Interviewer: What is the target, and where does the binder sit?

Designer: It is a pentatricopeptide repeat-containing protein from Solanum, possibly a single domain of it. The site is a mostly helical surface where hydrophobic side chains lie beside polar ones and a short loop.

Interviewer: The target sequence is: MEKRISRKARTAYASLISLHTNLQNKDEVFRIWKEMKSIFRKVNDIEYSCIISSLLKQGEFGEAMNLYSEWEAVSVTKDTRIANLILAAYIKPK

The starting minibinder, 63 residues long, is: MSDLEMMIDMARRVLRNLEEARARLIRKIRADPGDYRARARFAYVLRQYRIYSIALKKFLAQQ

Computed backbone of the complex, before any changes:
Amino acid sequence: MEKRISRKARTAYASLISLHTNLQNKDEVFRIWKEMKSIFRKVNDIEYSCIISSLLKQGEFGEAMNLYSEWEAVSVTKDTRIANLILAAYIKPK
Amino acid sequence: MSDLEMMIDMARRVLRNLEEARARLIRKIRADPGDYRARARFAYVLRQYRIYSIALKKFLAQQ
Repeated sequence: MEKRISRKARTAYASLISLHTNLQNKDEVFRIWKEMKSIFRKVNDIEYSCIISSLLKQGEFGEAMNLYSEWEAVSVTKDTRIANLILAAYIKPK
Repeated sequence: MSDLEMMIDMARRVLRNLEEARARLIRKIRADPGDYRARARFAYVLRQYRIYSIALKKFLAQQ
């Protein structure tokens, strides 16, 4: 029950980030991200992908790179999905 | 680490992953030559490898 509730809450925050990304509300996206980090003990790879994707769509490459460094410092996985997101955005600037 | 150094590291990781995917897909296609999904994914992997190989070379030239 508690894990399912946590998963639903994470999904709701991801939806809010997506909504404000589409509205180009950079400040609100960052506020939602900070709130997520304060509420959840651990932020998963999925949530990092969500915020990094949002920042890339808004042209905030520097902030995306900062979050990549943060994720890499705490991650023990060899998952390349986030690296691929950043590279694809950099190579395809439109 | 600088942004350029981070991009080089990212490209190397993605290329290694694509090499591993290519090897797996070759085995899968050999076992079932009619696997159209595996063949389409193989073509995609080859295109991505070329793109990121070119990108890595450009990053290294900027050092």

What kind of evidence do we have?

Designer: Every structure and binding outcome here is predicted by computer, and none is measured. Each design is compared with its parent, the best design up to that point.

Interviewer: What does N17Q do?

Designer: Asn17, on the binder's first helix, only grazes target Thr80. With the change, predicted affinity decreases. Gln17 rests against Thr80 and hydrogen bonds to it, but binder Tyr52 loses its hydrogen bond to target Asn84. The longer side chain may gain its contact at the expense of the fit nearby.

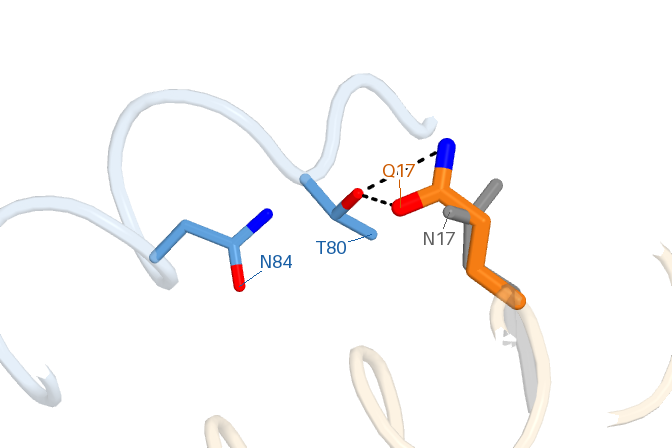
N17Q with target Thr80 and Asn84, showing the old side chain in gray, the new one in orange and target residues in blue. These views use one predicted model apiece and draw its polar contacts as dashes; the description keeps to bonds found in a majority of the models.

Interviewer: And reversing a charge with E19R?

Designer: Binder Glu19 has no lasting contact with the target, and the change is predicted to be neutral. Arg19 finds no partner either, which probably explains why. The parent stays.

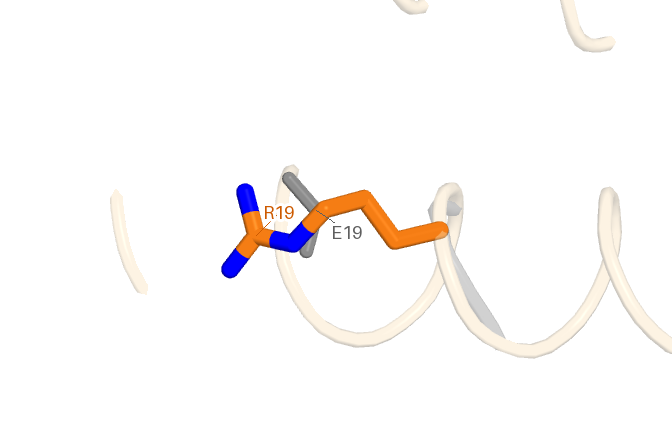
E19R, with no target residue near enough to draw.

Interviewer: What about M10Y?

Designer: Binder Met10 nestles among target Met65, Tyr68, Ala83, Ile86 and Leu87. This design is far less likely to bind, by the model, and has no reliable placement on the target. A flexible methionine can follow the shape of a hydrophobic hollow where a rigid, bulky ring presumably cannot.

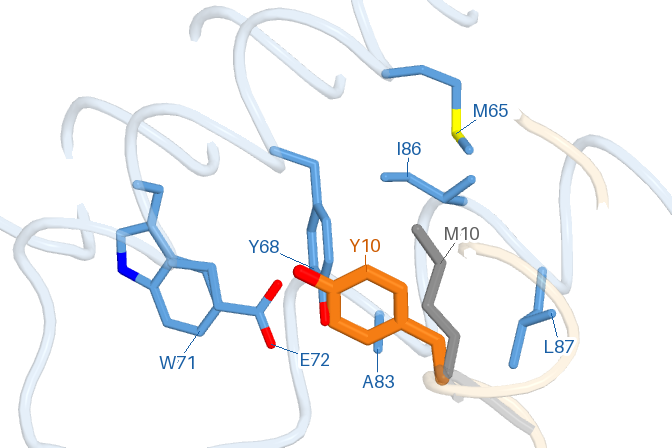
M10Y laid onto the parent's pose, among target residues including Met65, Tyr68, Ala83, Ile86 and Leu87.

Interviewer: How does Y52D fare?

Designer: Tyr52, on the binder's second helix, hydrogen bonds to target Asn84 and lies against Leu87 and Ile91. Predicted affinity decreases sharply, and no convincing complex emerges. Aspartate likely strips the cover from those hydrophobic residues while putting a charge beside them.

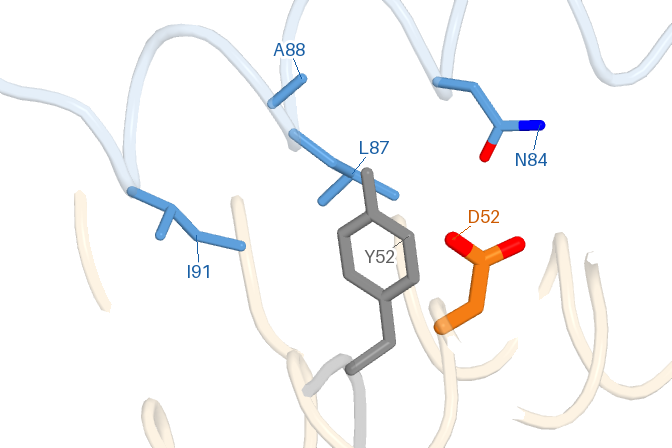
Y52D with target Asn84, Leu87, Ala88 and Ile91.

Interviewer: Suppose M10Q, V14Y and A55S come together?

Designer: On the binder, Met10 fills its hollow, Val14 touches target Ala83, Asn84 and Leu87, and Ala55 meets target Ile91. The set is predicted to be strongly deleterious, leaving the binder's position uncertain. Added polarity or crowding could be responsible, but no one change can be singled out.

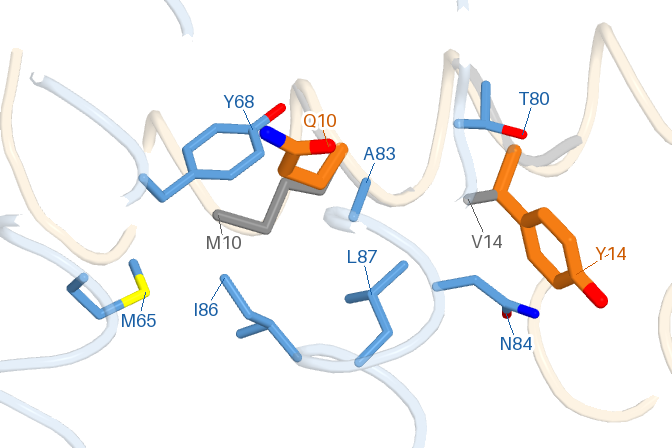
M10Q and V14Y laid onto the parent's pose, near target residues including Met65, Tyr68, Ala83 and Leu87.

Interviewer: What happens with M7I, F42L and Y52F?

Designer: Binder Met7 contacts target Phe61, Met65, Leu87 and Tyr90. Binder Phe42 has no stable partner, and Tyr52 meets target Asn84, Leu87 and Ile91. Predicted affinity is about unchanged, so the parent stays. The binder shifts, with Ile7 on target Phe61 and Tyr90, Phe52 on target Ala83 and Leu87, and Leu42 still unengaged. In this combination, the tyrosine hydroxyl seems dispensable when the ring remains.

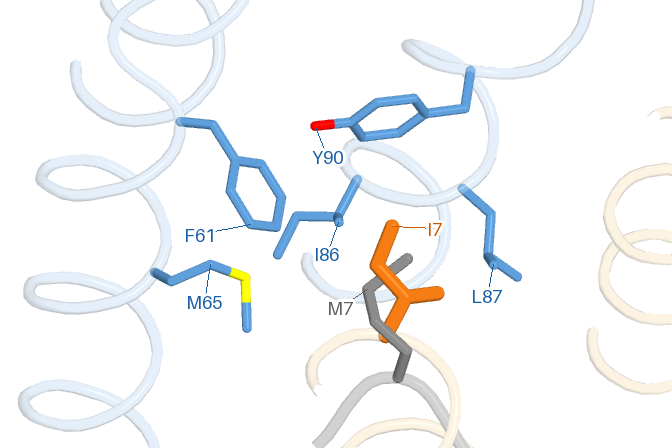
M7I with target Phe61, Met65, Ile86, Leu87 and Tyr90.

Interviewer: And M7I and Y52F with A21K?

Designer: Binder Met7 and Tyr52 start with those same contacts, while Ala21 has no consistent one. The modelled interaction gets stronger, and this design becomes the parent. The binder again shifts, placing Ile7 on target Tyr90 and Phe52 on target Ala83 and Leu87. Lys21 hydrogen bonds to the backbone of Thr77 in the target's loop. That long reach plausibly supplies the gain, although the previous design also differs by carrying F42L.

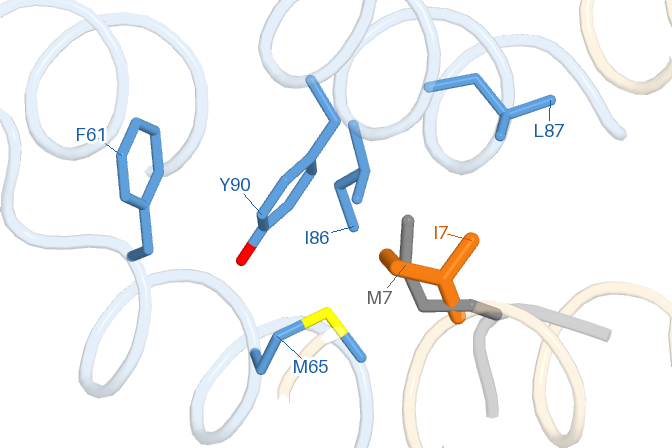
M7I beside target Phe61, Met65, Ile86, Leu87 and Tyr90.

Interviewer: What does K58V do?

Designer: In the new parent, Lys58 on the binder's second helix leans on target Ile91. Predicted affinity increases, and the change is carried forward. Val58 has no persistent target contact, but binder Asp3, Met6 and Ile7 all gain contact with target Phe61. Some contacts disappear, including a hydrogen bond from binder Tyr44 to target Asp79. The benefit may be indirect, since valine's own contacts don't explain it.

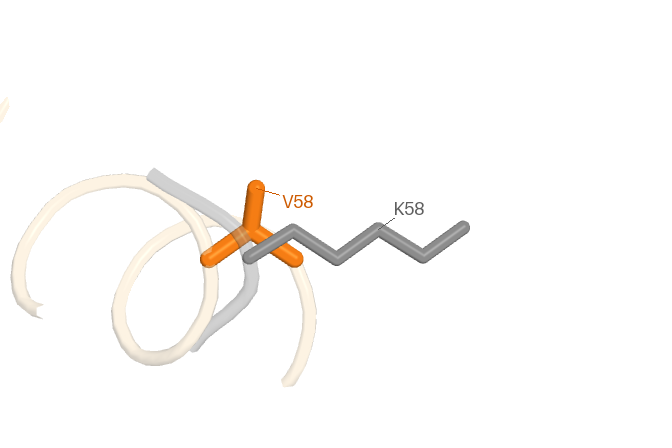
K58V, with the old binder laid onto the new pose and no target residue near enough to draw.

Interviewer: How about R13M?

Designer: Binder Arg13 lies against target Glu72 and forms a salt bridge with it. The modelled interaction gets weaker. Met13 still touches Glu72 but cannot pair with its charge, which is the likely cost. Binder Asn17 picks up a hydrogen bond to Glu72, while Ile7 loses target Leu87.

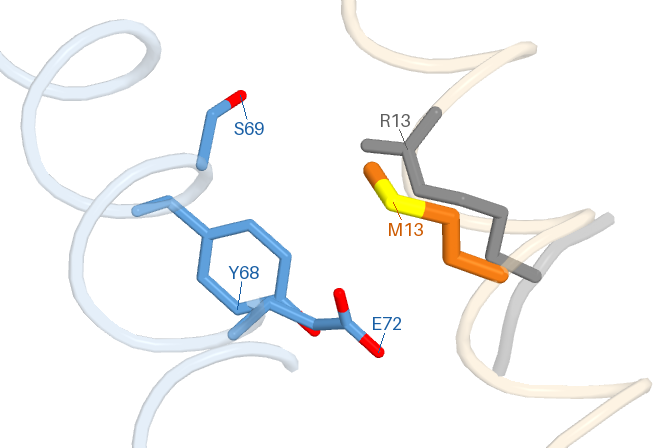
R13M with target Tyr68, Ser69 and Glu72.

Interviewer: And I7D?

Designer: Binder Ile7 now sits against target Phe61, Leu87 and Tyr90. The change is predicted to be highly deleterious, with no dependable bound arrangement. Burying a carboxylate among those hydrophobic side chains would mean shedding its water with little in return.

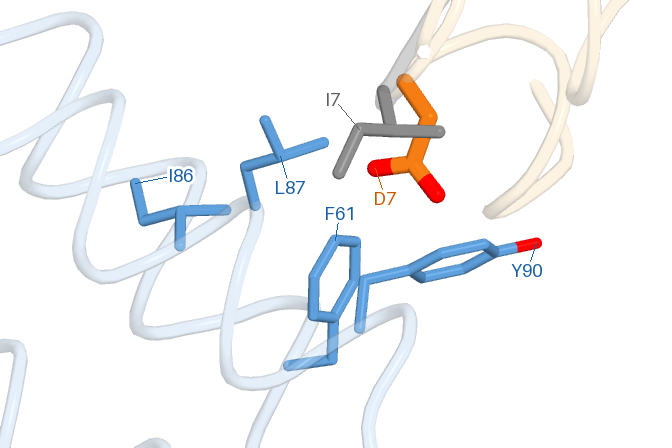
I7D laid onto the parent's pose, with target Phe61, Ile86, Leu87 and Tyr90.

Interviewer: What comes of F59N?

Designer: Phe59, on the binder's second helix, covers target Leu87 and Tyr90. By the model, the design is less likely to bind. Asn59 merely brushes Tyr90, suggesting that a small polar group cannot replace the ring's broad hydrophobic face.

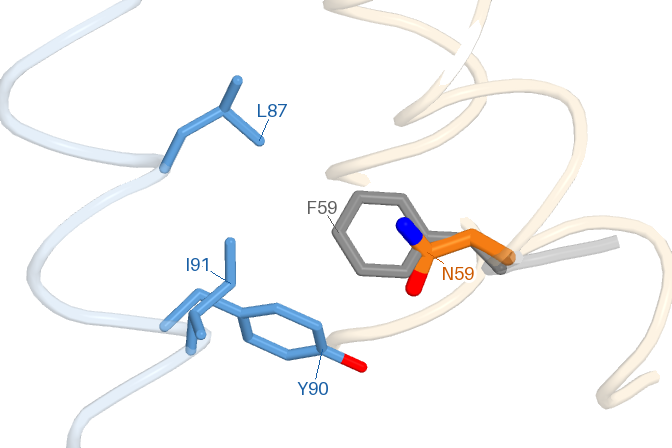
F59N with target Leu87, Tyr90 and Ile91.

Interviewer: What about D3F, Q48H and Q62V?

Designer: Binder Asp3 touches target Phe61, Gln48 hydrogen bonds to target Thr80 and Asn84, and Gln62 skims target Tyr90. Predicted affinity decreases greatly. Phe3 spreads across target Phe61, Met65, Ile86 and Tyr90, but binder Met6 and Ile7 lose Phe61, and Ile7 also loses target Leu87. His48 keeps only the Asn84 bond, and Val62 is unengaged. The new ring may displace useful packing, though the lost Thr80 bond could matter too.

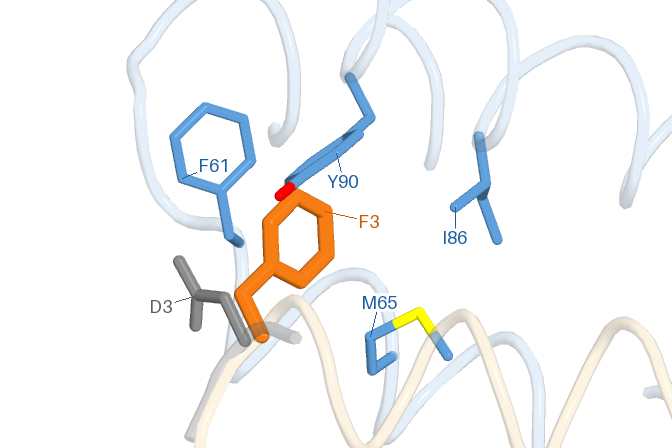
D3F with target Phe61, Met65, Ile86 and Tyr90.

Interviewer: And I7V, K21E and F59Y?

Designer: Binder Ile7 and Phe59 share target Leu87 and Tyr90, with Ile7 also on Phe61. Binder Lys21 bonds to the backbone of target Thr77 and Lys78. Together the changes are predicted to be deleterious. Val7 loses Leu87, Glu21 lets go of the loop, and Tyr59 keeps the old ring's partners. Valine's shorter reach and glutamate's inability to donate a hydrogen bond are both plausible causes.

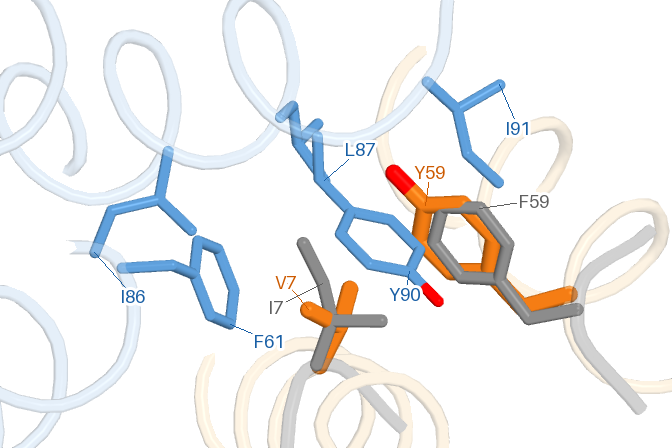
I7V and F59Y with target Phe61, Ile86, Leu87, Tyr90 and Ile91.

Interviewer: How do M6E, L18K and F59L fare?

Designer: Binder Met6 contacts target Phe61 and Met65, Leu18 rests on target Thr80, and Phe59 covers target Leu87 and Tyr90. The modelled interaction gets much weaker. Glu6 retains only Met65, Leu59 only Tyr90, and Lys18 hardly reaches target Lys78 and Thr80. Binder Ile7 also loses Phe61 and Leu87. Hydrophobic packing seems to erode in several places, so the blame can't be assigned to one change.

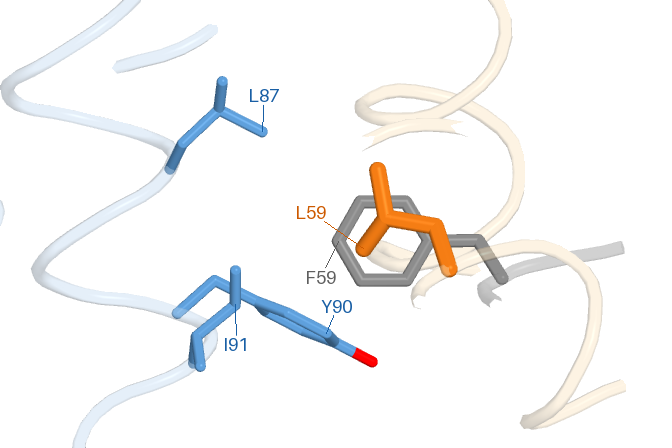
F59L with target Leu87, Tyr90 and Ile91.

Interviewer: What about Q62I alone?

Designer: Binder Gln62 has just a glancing contact with target Tyr90. Predicted affinity stays about level, and the change isn't kept. Ile62 makes no lasting contact, so this end of the helix probably contributes little.

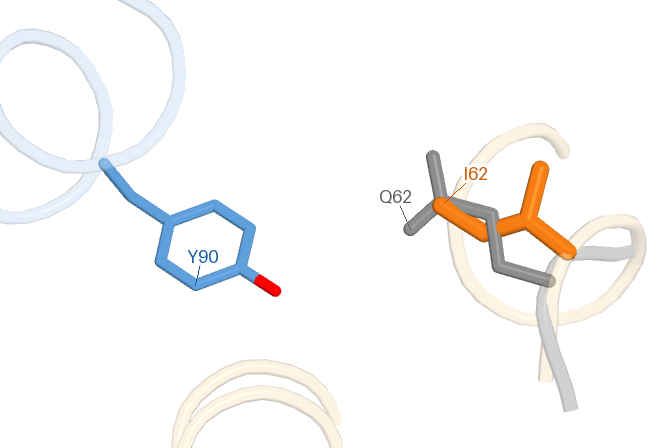
Q62I with target Tyr90.

Interviewer: And L18Y, Y44M and F59M?

Designer: Binder Leu18 touches target Thr80, Tyr44 hydrogen bonds to that threonine, and Phe59 lies on target Leu87 and Tyr90. The model makes this design much less likely to bind. Tyr18 touches Thr80 and bonds to it, but Met44 disengages, Met59 holds only Leu87, and binder Ile7 loses that leucine. The new bond apparently can't offset the combined losses.

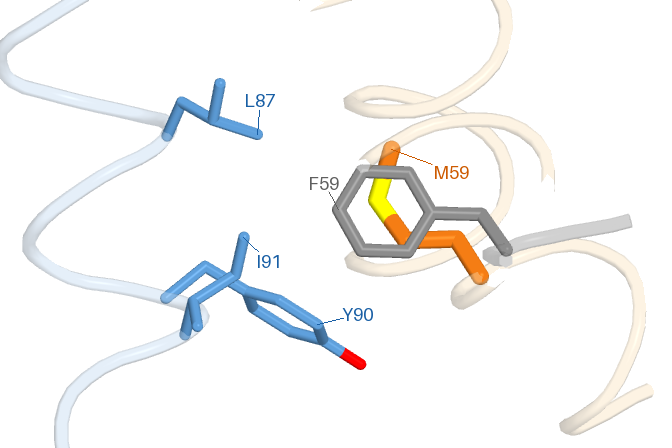
F59M with target Leu87, Tyr90 and Ile91.

Interviewer: What does V14I do?

Designer: In this parent, binder Val14 is only loosely in touch with target Tyr68, Thr80 and Ala83. The change is predicted to be neutral and isn't carried forward. Ile14 settles against Ala83 while binder Leu18 loses Thr80, perhaps an even trade.

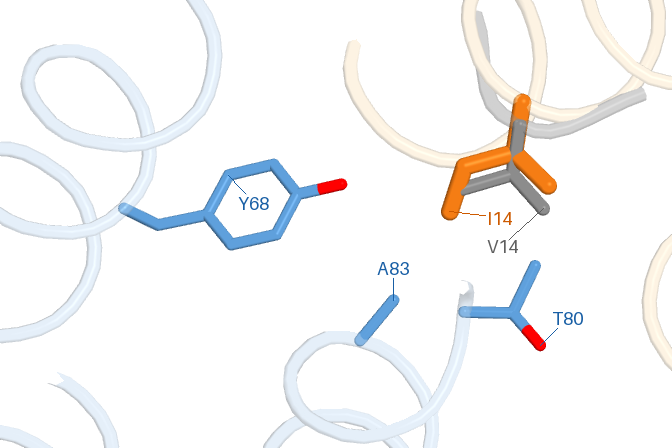
V14I with target Tyr68, Thr80 and Ala83.

Interviewer: What happens with L4F, R13N and N17R?

Designer: Binder Leu4 grazes target Tyr90, Arg13 pairs with target Glu72, and Asn17 lightly touches target Glu72 and Lys78. There is a large decrease in predicted affinity. Phe4 has no stable contact and Asn13 scarcely reaches Glu72. Arg17 takes over the salt bridge but sits close to the positive Lys78, while binder Asp3, Met6 and Ile7 all lose target Phe61. Repulsion and lost packing may both contribute.

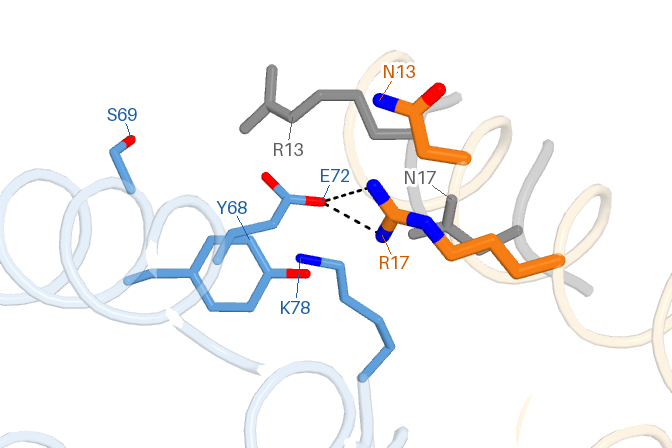
N17R and R13N with target Tyr68, Ser69, Glu72 and Lys78.

Interviewer: Which design comes out best overall?

Designer: The one carrying M7I, A21K, Y52F and K58V. Its modelled interaction is much stronger than the starting design's, and its interface is predicted with confidence.

Its sequence is: MSDLEMIIDMARRVLRNLEEKRARLIRKIRADPGDYRARARFAYVLRQYRIFSIALKVFLAQQ

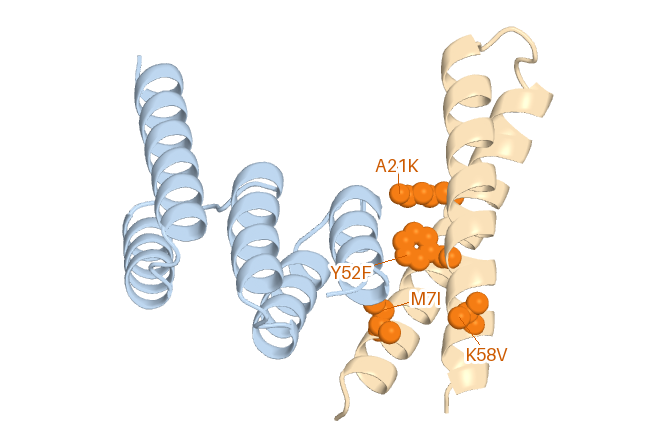
The whole final complex, with the target pale blue, the binder pale orange and the side chains that differ from the start as orange spheres.

Interviewer: So what does this target want from a binder?

Designer: The predictions favor a close hydrophobic fit over target Phe61, Met65, Tyr68, Ala83, Ile86, Leu87 and Tyr90. The binder's first helix supplies nonaromatic side chains at Met6, Ile7 and Met10, and its second supplies rings at Phe52 and Phe59, with the small Ala55 between them. Single changes support the importance of positions 7, 10, 52 and 59. Valine is favored over lysine at 58, apparently indirectly.

Around that core, they favor a positive side chain at binder position 13 for target Glu72. They also favor hydrogen bonds from binder Lys21 to the target's loop backbone, from Tyr44 and Gln48 to target Thr80, and from Gln48 to target Asn84, though that evidence comes from combined changes.

They disfavor aspartate at binder positions 7 and 52, a bulky tyrosine at 10, a small polar residue at 59 and loss of the charge at 13. An added contact is no guarantee either: several designs gain one, lose established contacts elsewhere, and end with lower predicted affinity.